The target was a HeH/LEM domain-containing protein from Alcaligenaceae.

Target sequence: MKVTNPKPCLVNILVDGDYVRIGPDQSADVPEKAVAALIKAGVLVAAGGQHAQAGDDGPKDPADMRATELKAELDRLGVEYAGNASTEVLRSLYEAKLAEQAGQ

Starting nanobody, numbered sequentially along the chain: QVQLQESGGGLVQAGGSLRLSCAASGTISSFLLTGWYRQAPGKEREFVATIFRSGRIYYADSVKGRFTISRDNAKNTVYLQMNSLKPEDTAVYYCAVLLTYLDLNPYWGQGTQVTVSS

Predicted starting complex, target first:
Amino acid sequence: MKVTNPKPCLVNILVDGDYVRIGPDQSADVPEKAVAALIKAGVLVAAGGQHAQAGDDGPKDPADMRATELKAELDRLGVEYAGNASTEVLRSLYEAKLAEQAGQ
Amino acid sequence: QVQLQESGGGLVQAGGSLRLSCAASGTISSFLLTGWYRQAPGKEREFVATIFRSGRIYYADSVKGRFTISRDNAKNTVYLQMNSLKPEDTAVYYCAVLLTYLDLNPYWGQGTQVTVSS
């Protein structure tokens, strides 16, 4: 997919072990999975798409994520969870998965 | 970029203790997570312990109650206190940092050998 950097600073994206650098107002073709969270966070904008809501300037710290946001990230990572899991259980699953995937 | 240097490995008898250190070239409190991973010969690298920017800590089940991760932001260093060591803890221990949850490609140290004799 094609994405644009709306910010006045350089954005680096890791794609298949290589970094893709996107300068201010520049665009690049990148795999959707490499940028989906960046688009959701408003760091990048999909070509012809809407910019993320104002006040969301970057990736949320997992400590500040709500249950719906944690579920979205767990779904993206392929992690199962109980539908009635508490926010803290969801956060623990997400952070544990991040820690495990860092080792891959 | 980020450079990491592990130290504190060595040879120890079963039941003994070691403390590993990981000194970072960046501001360690700003990384999403800093953690310890280990790889024994012929095995996959496995998660040991992490400390998140928030201060939340996670351990692998195999080390819970025996290992303690801690962070000293003033010294820009993360520690792993390893107690009640077992021969199965023998591995190369790596320090790693993950800068953001959007980029799951961590920076790794060179590794430090831990050998636990029976």
């Amino acid at each position: 997919m094609k994405v644009t950097n709306p910010k006045p600073c350089l954005v680096n994206i890791l794609v298949d072990g290589d970094y893709v650098r996107i300068g201010p107002d520049q665009s690049a073709d990148v795999p959707e999975k490499a940028v989906a969270a960046l688009i959701k966070a408003g760091v990048l904008v999909a070509a012809g798409g809407q910019h993320a809501q104002a006040g969301d300037d970057g990736p949320k710290d997992p400590a500040d994520m709500r249950a719906t946001e944690l579920k979205a990230e767990l779904d993206r990572l392929g992690v199962e969870y109980a539908g009635n899991a508490s926010t803290e259980v969801l956060r623990s699953l997400y952070e544990a998965k991040l820690a495990e995937q860092a080792g891959q | 970029q980020v450079q990491l240097q592990e130290s504190g490995g060595g040879l120890v008898q079963a039941g003994g203790s070691l403390r590993l250190s990981c000194a970072a070239s960046g501001t360690i409190s700003s990384f999403l997570l800093t953690g310890w991973y280990r790889q024994a010969p012929g095995k996959e690298r496995e998660f040991v312990a992490t400390i998140f920017r928030s201060g939340r800590i996670y351990y692998a089940d195999s080390v819970k109650g025996r290992f303690t991760i801690s962070r000293d932001n003033a010294k820009n260093t993360v520690y792993l206190q390893m107690n009640s060591l077992k021969p199965e803890d023998t591995a190369v221990y790596y320090c790693a940092v993950l800068l953001t949850y959007l980029d799951l490609n961590p920076y790794w140290g060179q590794g430090t050998q831990v050998t636990v004799s029976s």

All structures and outcomes here were computed by a structure prediction model, and real binding may differ.

The first design combined R53Y and Y58W in the binder's CDR2. Arg53 had formed a salt bridge with target Asp61, while Tyr58 had rested against target Ser92 and Glu95 and hydrogen-bonded to the latter. The pair was predicted to impair binding, so the starting nanobody remained the parent sequence. No reliable pose emerged. Losing either polar interaction could have mattered, but the two mutations could not be judged separately.

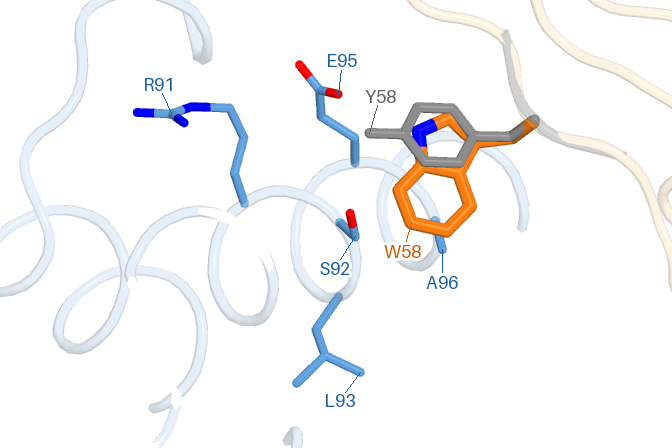
Y58W is overlaid on the parent's pose near target Ser92, Glu95 and Ala96, with the old side chain gray, the new one orange and target residues blue. Throughout, dashed lines are the polar contacts of just the one model drawn; the text follows the consensus of the predictions, so the two can differ.

N105I changed a CDR3 asparagine that had no lasting contact with the target. Predicted binding was about the same, and the mutation was not kept. Isoleucine found no steady partner either, so its added hydrophobic surface apparently went unused.

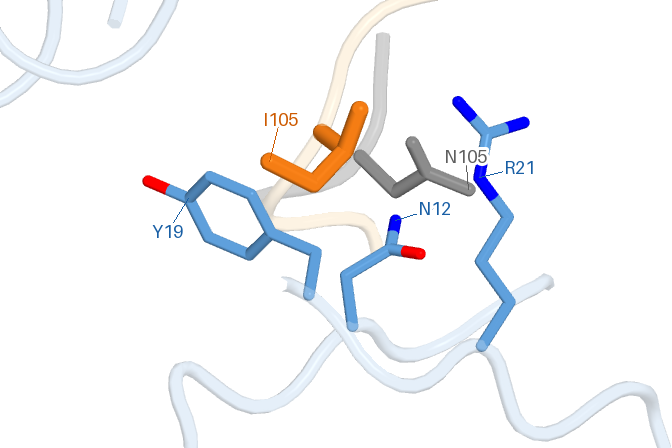
N105I is shown with target Asn12, Tyr19 and Arg21.

The next design paired N105D with Y107F, at two CDR3 positions that did not consistently reach the target. It left predicted binding essentially unchanged, and the parent sequence stayed. Neither new residue engaged the target, which probably explained why adding a charge and removing a hydroxyl mattered so little.

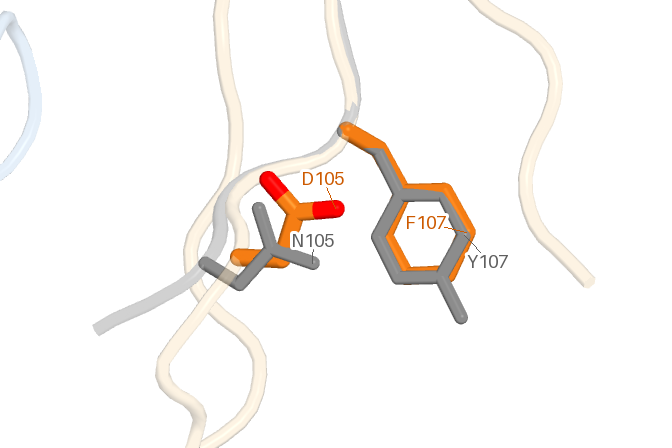
N105D and Y107F are shown with no target residue close enough to draw.

T50P replaced a CDR2 threonine that lay against target Ala99. No appreciable change in binding was predicted, and threonine was retained. Proline kept the Ala99 contact, while binder Leu33 also reached Ala99 and binder Leu102 met target Ala41. Another compact side chain seemed acceptable here, though the extra contacts brought no evident benefit.

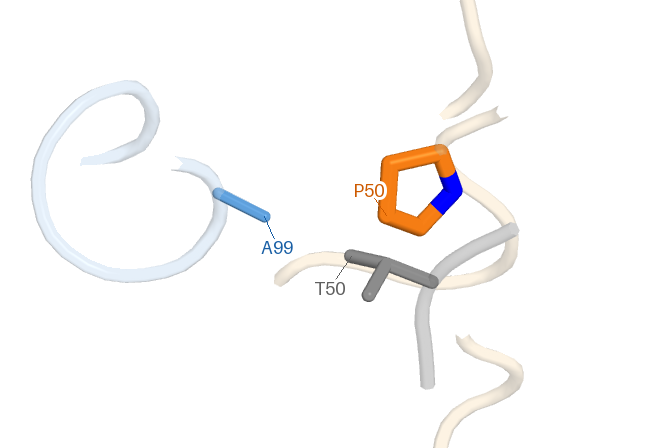
T50P is shown beside target Ala99.

In CDR3, L102I altered a leucine that touched target Pro59. This design was expected to bind much like the parent sequence and was set aside. Isoleucine met the same proline, suggesting that this nonpolar contact was indifferent to where the side chain branched.

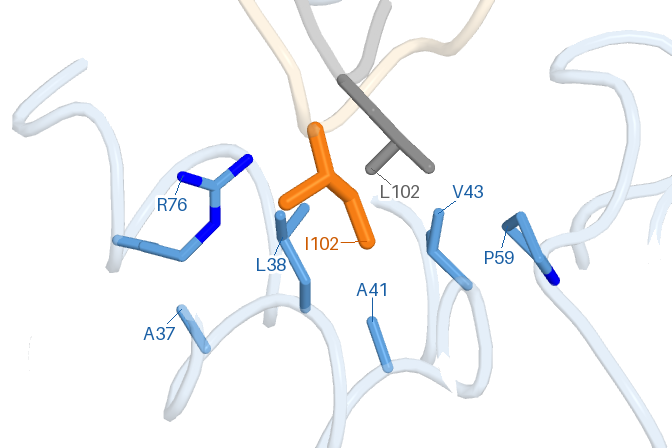
L102I is shown among target Ala41, Val43, Pro59 and Arg76.

Y58V and Y101T exchanged two binder tyrosines for smaller residues. Tyr58 had contacted target Ser92 and hydrogen-bonded to Glu95, and Tyr101 in CDR3 had leaned on the target loop at Pro59 and Lys60. Predicted binding held about level, and neither mutation was adopted. Val58 only grazed target Glu95, while Thr101 brushed target Pro59, Arg76, Tyr94 and Leu98. The contacts did not explain why so much packing could be given up without a clear cost.

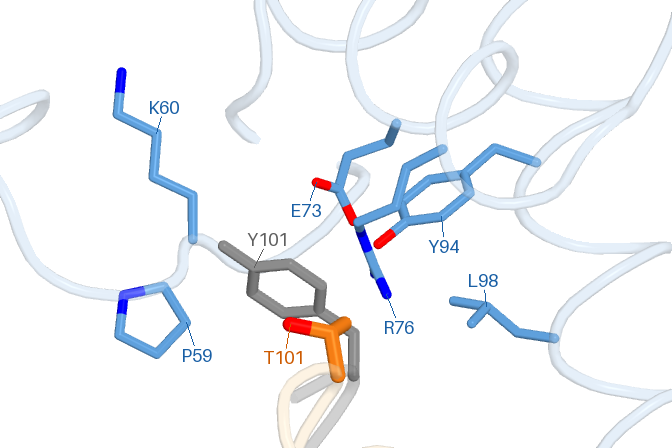
Y101T is shown with target Pro59, Lys60, Arg76, Tyr94 and Leu98.

T50W and P106W placed tryptophans where binder Thr50 had touched target Ala99 and binder Pro106, in CDR3, had touched target Ala102. Together they were predicted to impair binding and were dropped. The binder could not be placed with confidence. Alanines let a partner come close to a helix, so there may have been too little room for one or both indole rings.

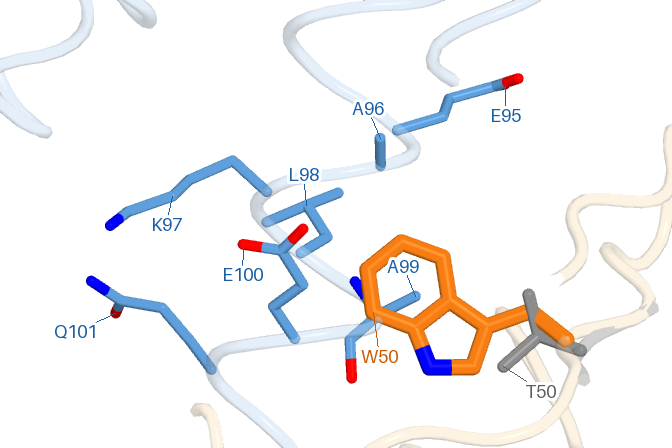
T50W is overlaid on the parent's pose beside target Glu95 through Gln101.

R53L acted alone on the CDR2 arginine that paired with target Asp61. The prediction was for impaired binding, so arginine stayed. The resulting pose was uncertain. Leucine cannot form a salt bridge, and neither could the tyrosine tried earlier, so both designs were consistent with a need for positive charge opposite Asp61.

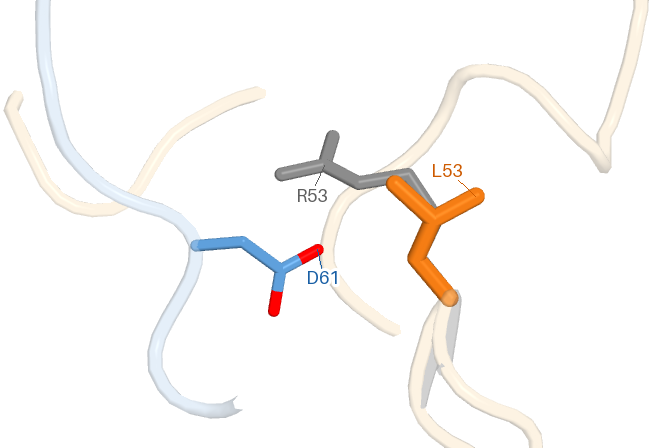
R53L is overlaid on the parent's pose next to target Asp61.

Another design joined F52N to N105Y. Phe52 in CDR2 had packed against target Glu95 and Leu98, whereas binder Asn105 had no regular partner. Binding was predicted to be severely impaired, and both mutations were discarded. No dependable pose was found. Since position 105 had tolerated two other residues, loss of the ring at 52 was the likelier cause, although this design did not isolate it.

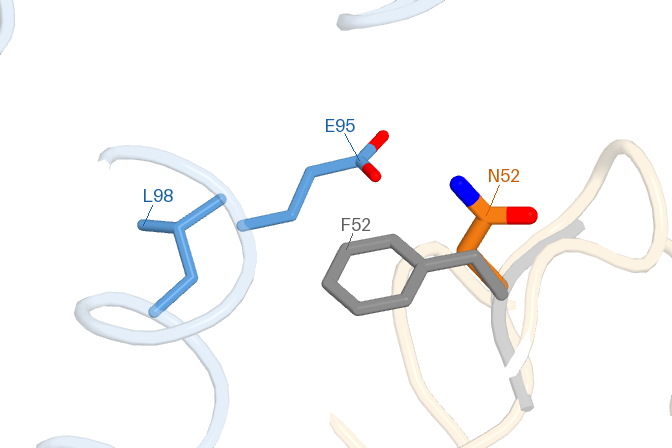
F52N is overlaid on the parent's pose near target Glu95 and Leu98.

F52Y added a hydroxyl to the same ring, which had lain against target Glu95 and Leu98. It was predicted to improve binding, and this design became the parent sequence. Tyr52 still packed against Glu95 and now hydrogen-bonded to its backbone. The pose shifted, bringing binder Leu33 onto target Ala99 and binder Leu98 onto target Ala102. Framework Arg45 gained a hydrogen bond to the backbone of target Gly103, while binder Leu32 left target Pro62. The hydroxyl probably anchored the ring without sacrificing its packing.

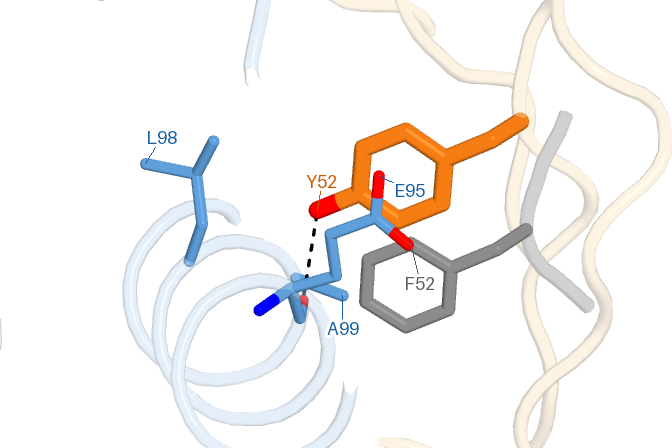
F52Y is shown with target Glu95, Leu98 and Ala99.

Y58I replaced the CDR2 tyrosine that now covered target Ser92, Glu95 and Ala96 and hydrogen-bonded to Glu95. This mutation was predicted to impair binding greatly, and the parent sequence was retained. The model gave no trustworthy placement. In this background, the binder may have depended on the tyrosine's broad ring or its hydrogen bond, although the earlier valine design showed that tyrosine was not always required.

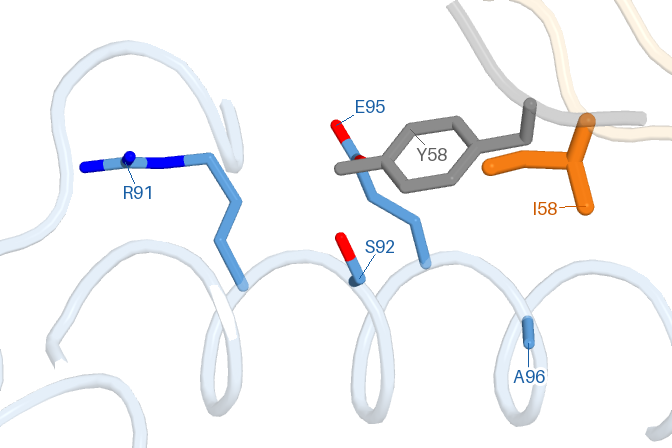
Y58I is shown with target Arg91, Ser92, Glu95 and Ala96.

Y58I was then combined with Y101R. In the parent sequence, Tyr58 had the contacts just described, and Tyr101 lay against target Pro62 and Leu98. The combination was predicted to improve binding, and both mutations were carried forward. Ile58 packed against target Glu95 and Ala96. Arg101 stretched along target Pro59, Met65, Tyr94 and Leu98, formed a salt bridge with Glu73, and hydrogen-bonded to Tyr94 and the Lys60 backbone. As the pose moved, binder Leu32 met target Asp61 and Pro62, and binder Thr100 met target Pro59, while binder Leu33 and Leu98 drew back from target Ala99 and Ala102.

Only Y101R separated this design from the preceding one, so it accounted for the reversal. Arginine probably suited the site because its long stem could lie among nonpolar groups while its charged tip reached polar partners. Whether Ile58 was itself helpful beside it remained unknown.

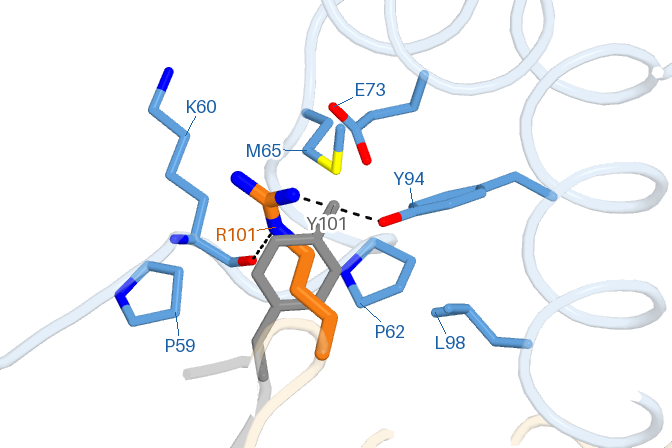
Y101R is shown among target Pro59, Lys60, Met65, Glu73, Tyr94 and Leu98.

R101F and P106F put two phenylalanines into CDR3. Arg101 had linked target Lys60, Glu73 and Tyr94, and Pro106 had rested on target Ala102. A large impairment of binding was predicted, and the pair was rejected. No clear pose remained. Phenylalanine could supply none of the arginine's polar bonds, a plausible cause, but crowding at 106 may also have contributed, as it may have with tryptophan.

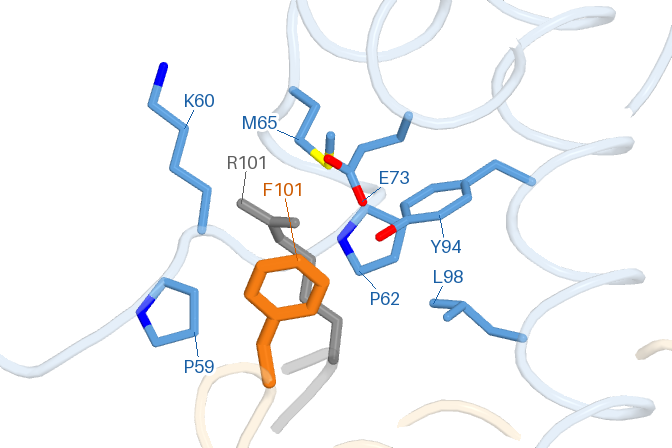
R101F is overlaid on the parent's pose near target Lys60, Met65, Glu73 and Tyr94.

L32H came together with R56K. Leu32 in CDR1 had touched target Asp61 and Pro62, while Arg56 in CDR2 had hydrogen-bonded to target Ser92 and formed a salt bridge with Glu95. The design was predicted to impair binding sharply and was not kept. Its position on the target was unresolved. Lysine preserves charge but lacks arginine's broad hydrogen-bonding group, and histidine is more polar than leucine, so either mutation could have been responsible.

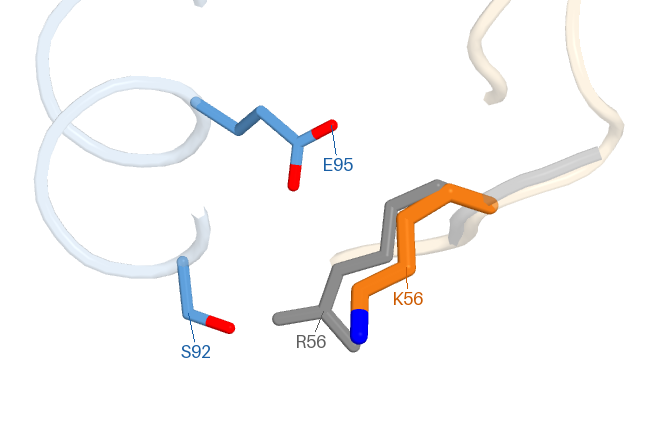
R56K is overlaid on the parent's pose beside target Ser92 and Glu95.

Y52T changed the binder tyrosine that packed against target Glu95 and bonded to its backbone. Predicted binding was heavily impaired, so tyrosine stayed. There was no reliable pose to inspect. Threonine also carries a hydroxyl, but it was probably too short to reach the same backbone or fill the space left by the ring.

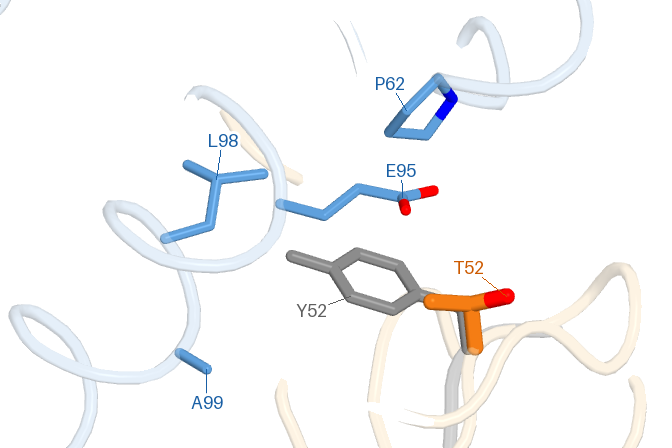
Y52T is shown with target Pro62, Glu95, Leu98 and Ala99.

L33F in CDR1 and L98V in CDR3 altered two binder leucines that only skimmed target Ala99 and Ala102, respectively. The pair was predicted to improve binding and entered the parent sequence. Phe33 spread across target Leu98, Ala99 and Ala102, while Val98 still scarcely reached Ala102. In the shifted pose, binder Leu104 gained target Leu98 and Gln101, and binder Arg56 lay against target Arg91. Binder Leu32 and Thr100 lost target Pro62 and Pro59, respectively. Fuller coverage of the nonpolar helix face was a likely reason, but the smaller valine may have helped make room, and neither mutation was tested alone.

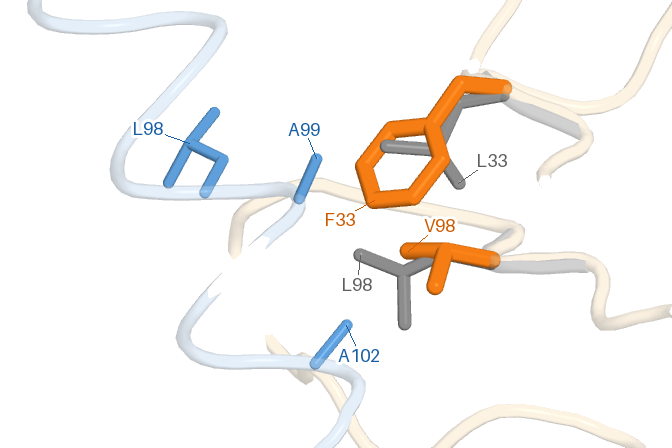
L33F and L98V are shown with target Leu98, Ala99 and Ala102.

Y52E was paired with L102I. Binder Tyr52 had kept its packing and backbone hydrogen bond at target Glu95, and binder Leu102 had touched target Pro59. The model predicted impaired binding, leaving the parent sequence in place. Ile102 preserved its contact, but Glu52 lost the hydrogen bond and set a negative charge beside Glu95. Binder Thr50 also left target Ala99, and binder Arg56 lost its bond to target Ser92. Because L102I had been neutral earlier, charge repulsion and the missing ring were the more likely causes.

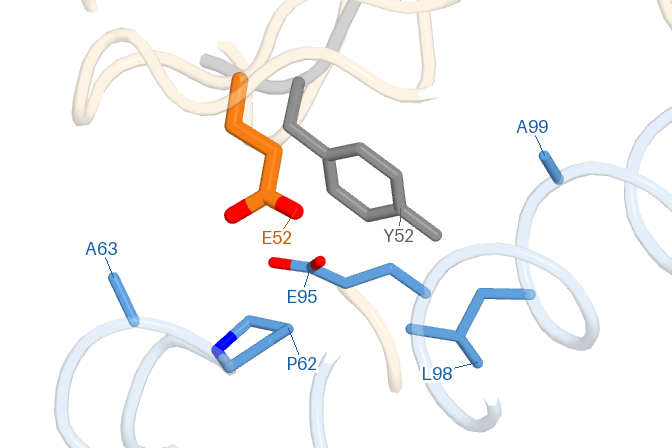
Y52E is shown with target Pro62, Ala63, Glu95, Leu98 and Ala99.

N105P introduced proline at the CDR3 position where asparagine still had no steady target contact. It was predicted to impair binding severely and was not adopted. Proline made no lasting contact either, yet the pose shifted, and binder Arg101 lost its packing on target Met65 and its hydrogen bond to the Lys60 backbone. Binder Arg56 moved away from the like charge of target Arg91, evidently without making up the loss. Since isoleucine and aspartate had been tolerated, proline's restricted backbone may have distorted the loop that presented Arg101.

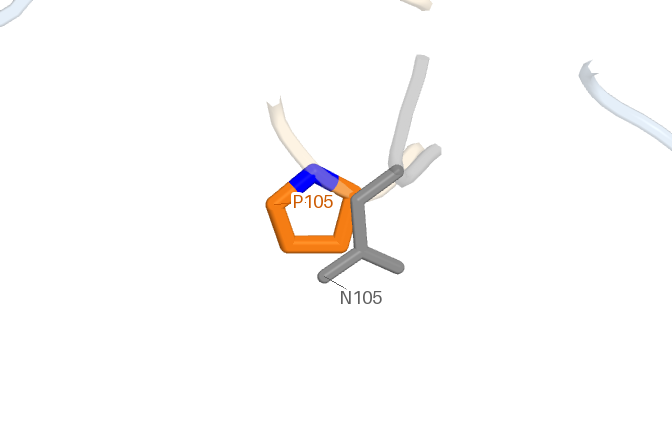
N105P is shown with no target residue near enough to draw.

The best design overall carried L33F, F52Y, Y58I, L98V and Y101R. It was predicted to bind far better than the starting nanobody, and its interface was modelled with confidence.

Final sequence: QVQLQESGGGLVQAGGSLRLSCAASGTISSFLFTGWYRQAPGKEREFVATIYRSGRIIYADSVKGRFTISRDNAKNTVYLQMNSLKPEDTAVYYCAVVLTRLDLNPYWGQGTQVTVSS

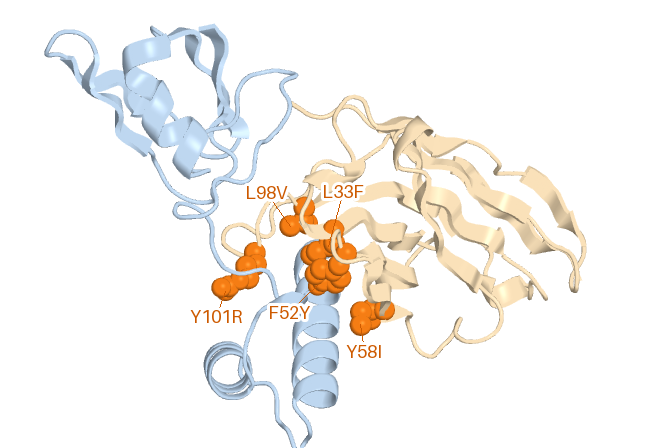
The whole final complex is shown with the target pale blue, the binder pale orange and the side chains that differ from the start as orange spheres.

Taken together, the predictions favored a binder that covered the target helix from Glu88 to Gly103 while also holding the loop at Pro59 to Asp61. The clearest preferences were tyrosine at binder position 52, offering a ring and a hydrogen bond to the backbone of target Glu95, and arginine at 101, reaching target Lys60, Glu73 and Tyr94. Arginine also suited position 53, opposite target Asp61, and less certainly 56, opposite target Glu88 and Glu95.

The nonpolar patch at target Leu98, Ala99 and Ala102 favored binder Phe33 together with Val98, supported by Leu104 and compact residues at 50 and 106. Framework Tyr37, Arg45, Phe47 and Trp108 held the end of the helix, though none was varied. Binder position 58 depended on its background, accepting isoleucine when Arg101 was present, and 102 appeared to take leucine or isoleucine. The predictions argued against short or acidic residues at 52, loss of charge at 53, and proline at 105, even though that position lay off the interface. On the weaker evidence of paired mutations, they also disfavored large rings at 50 and 106, phenylalanine in place of Arg101, and histidine at 32 together with lysine at 56.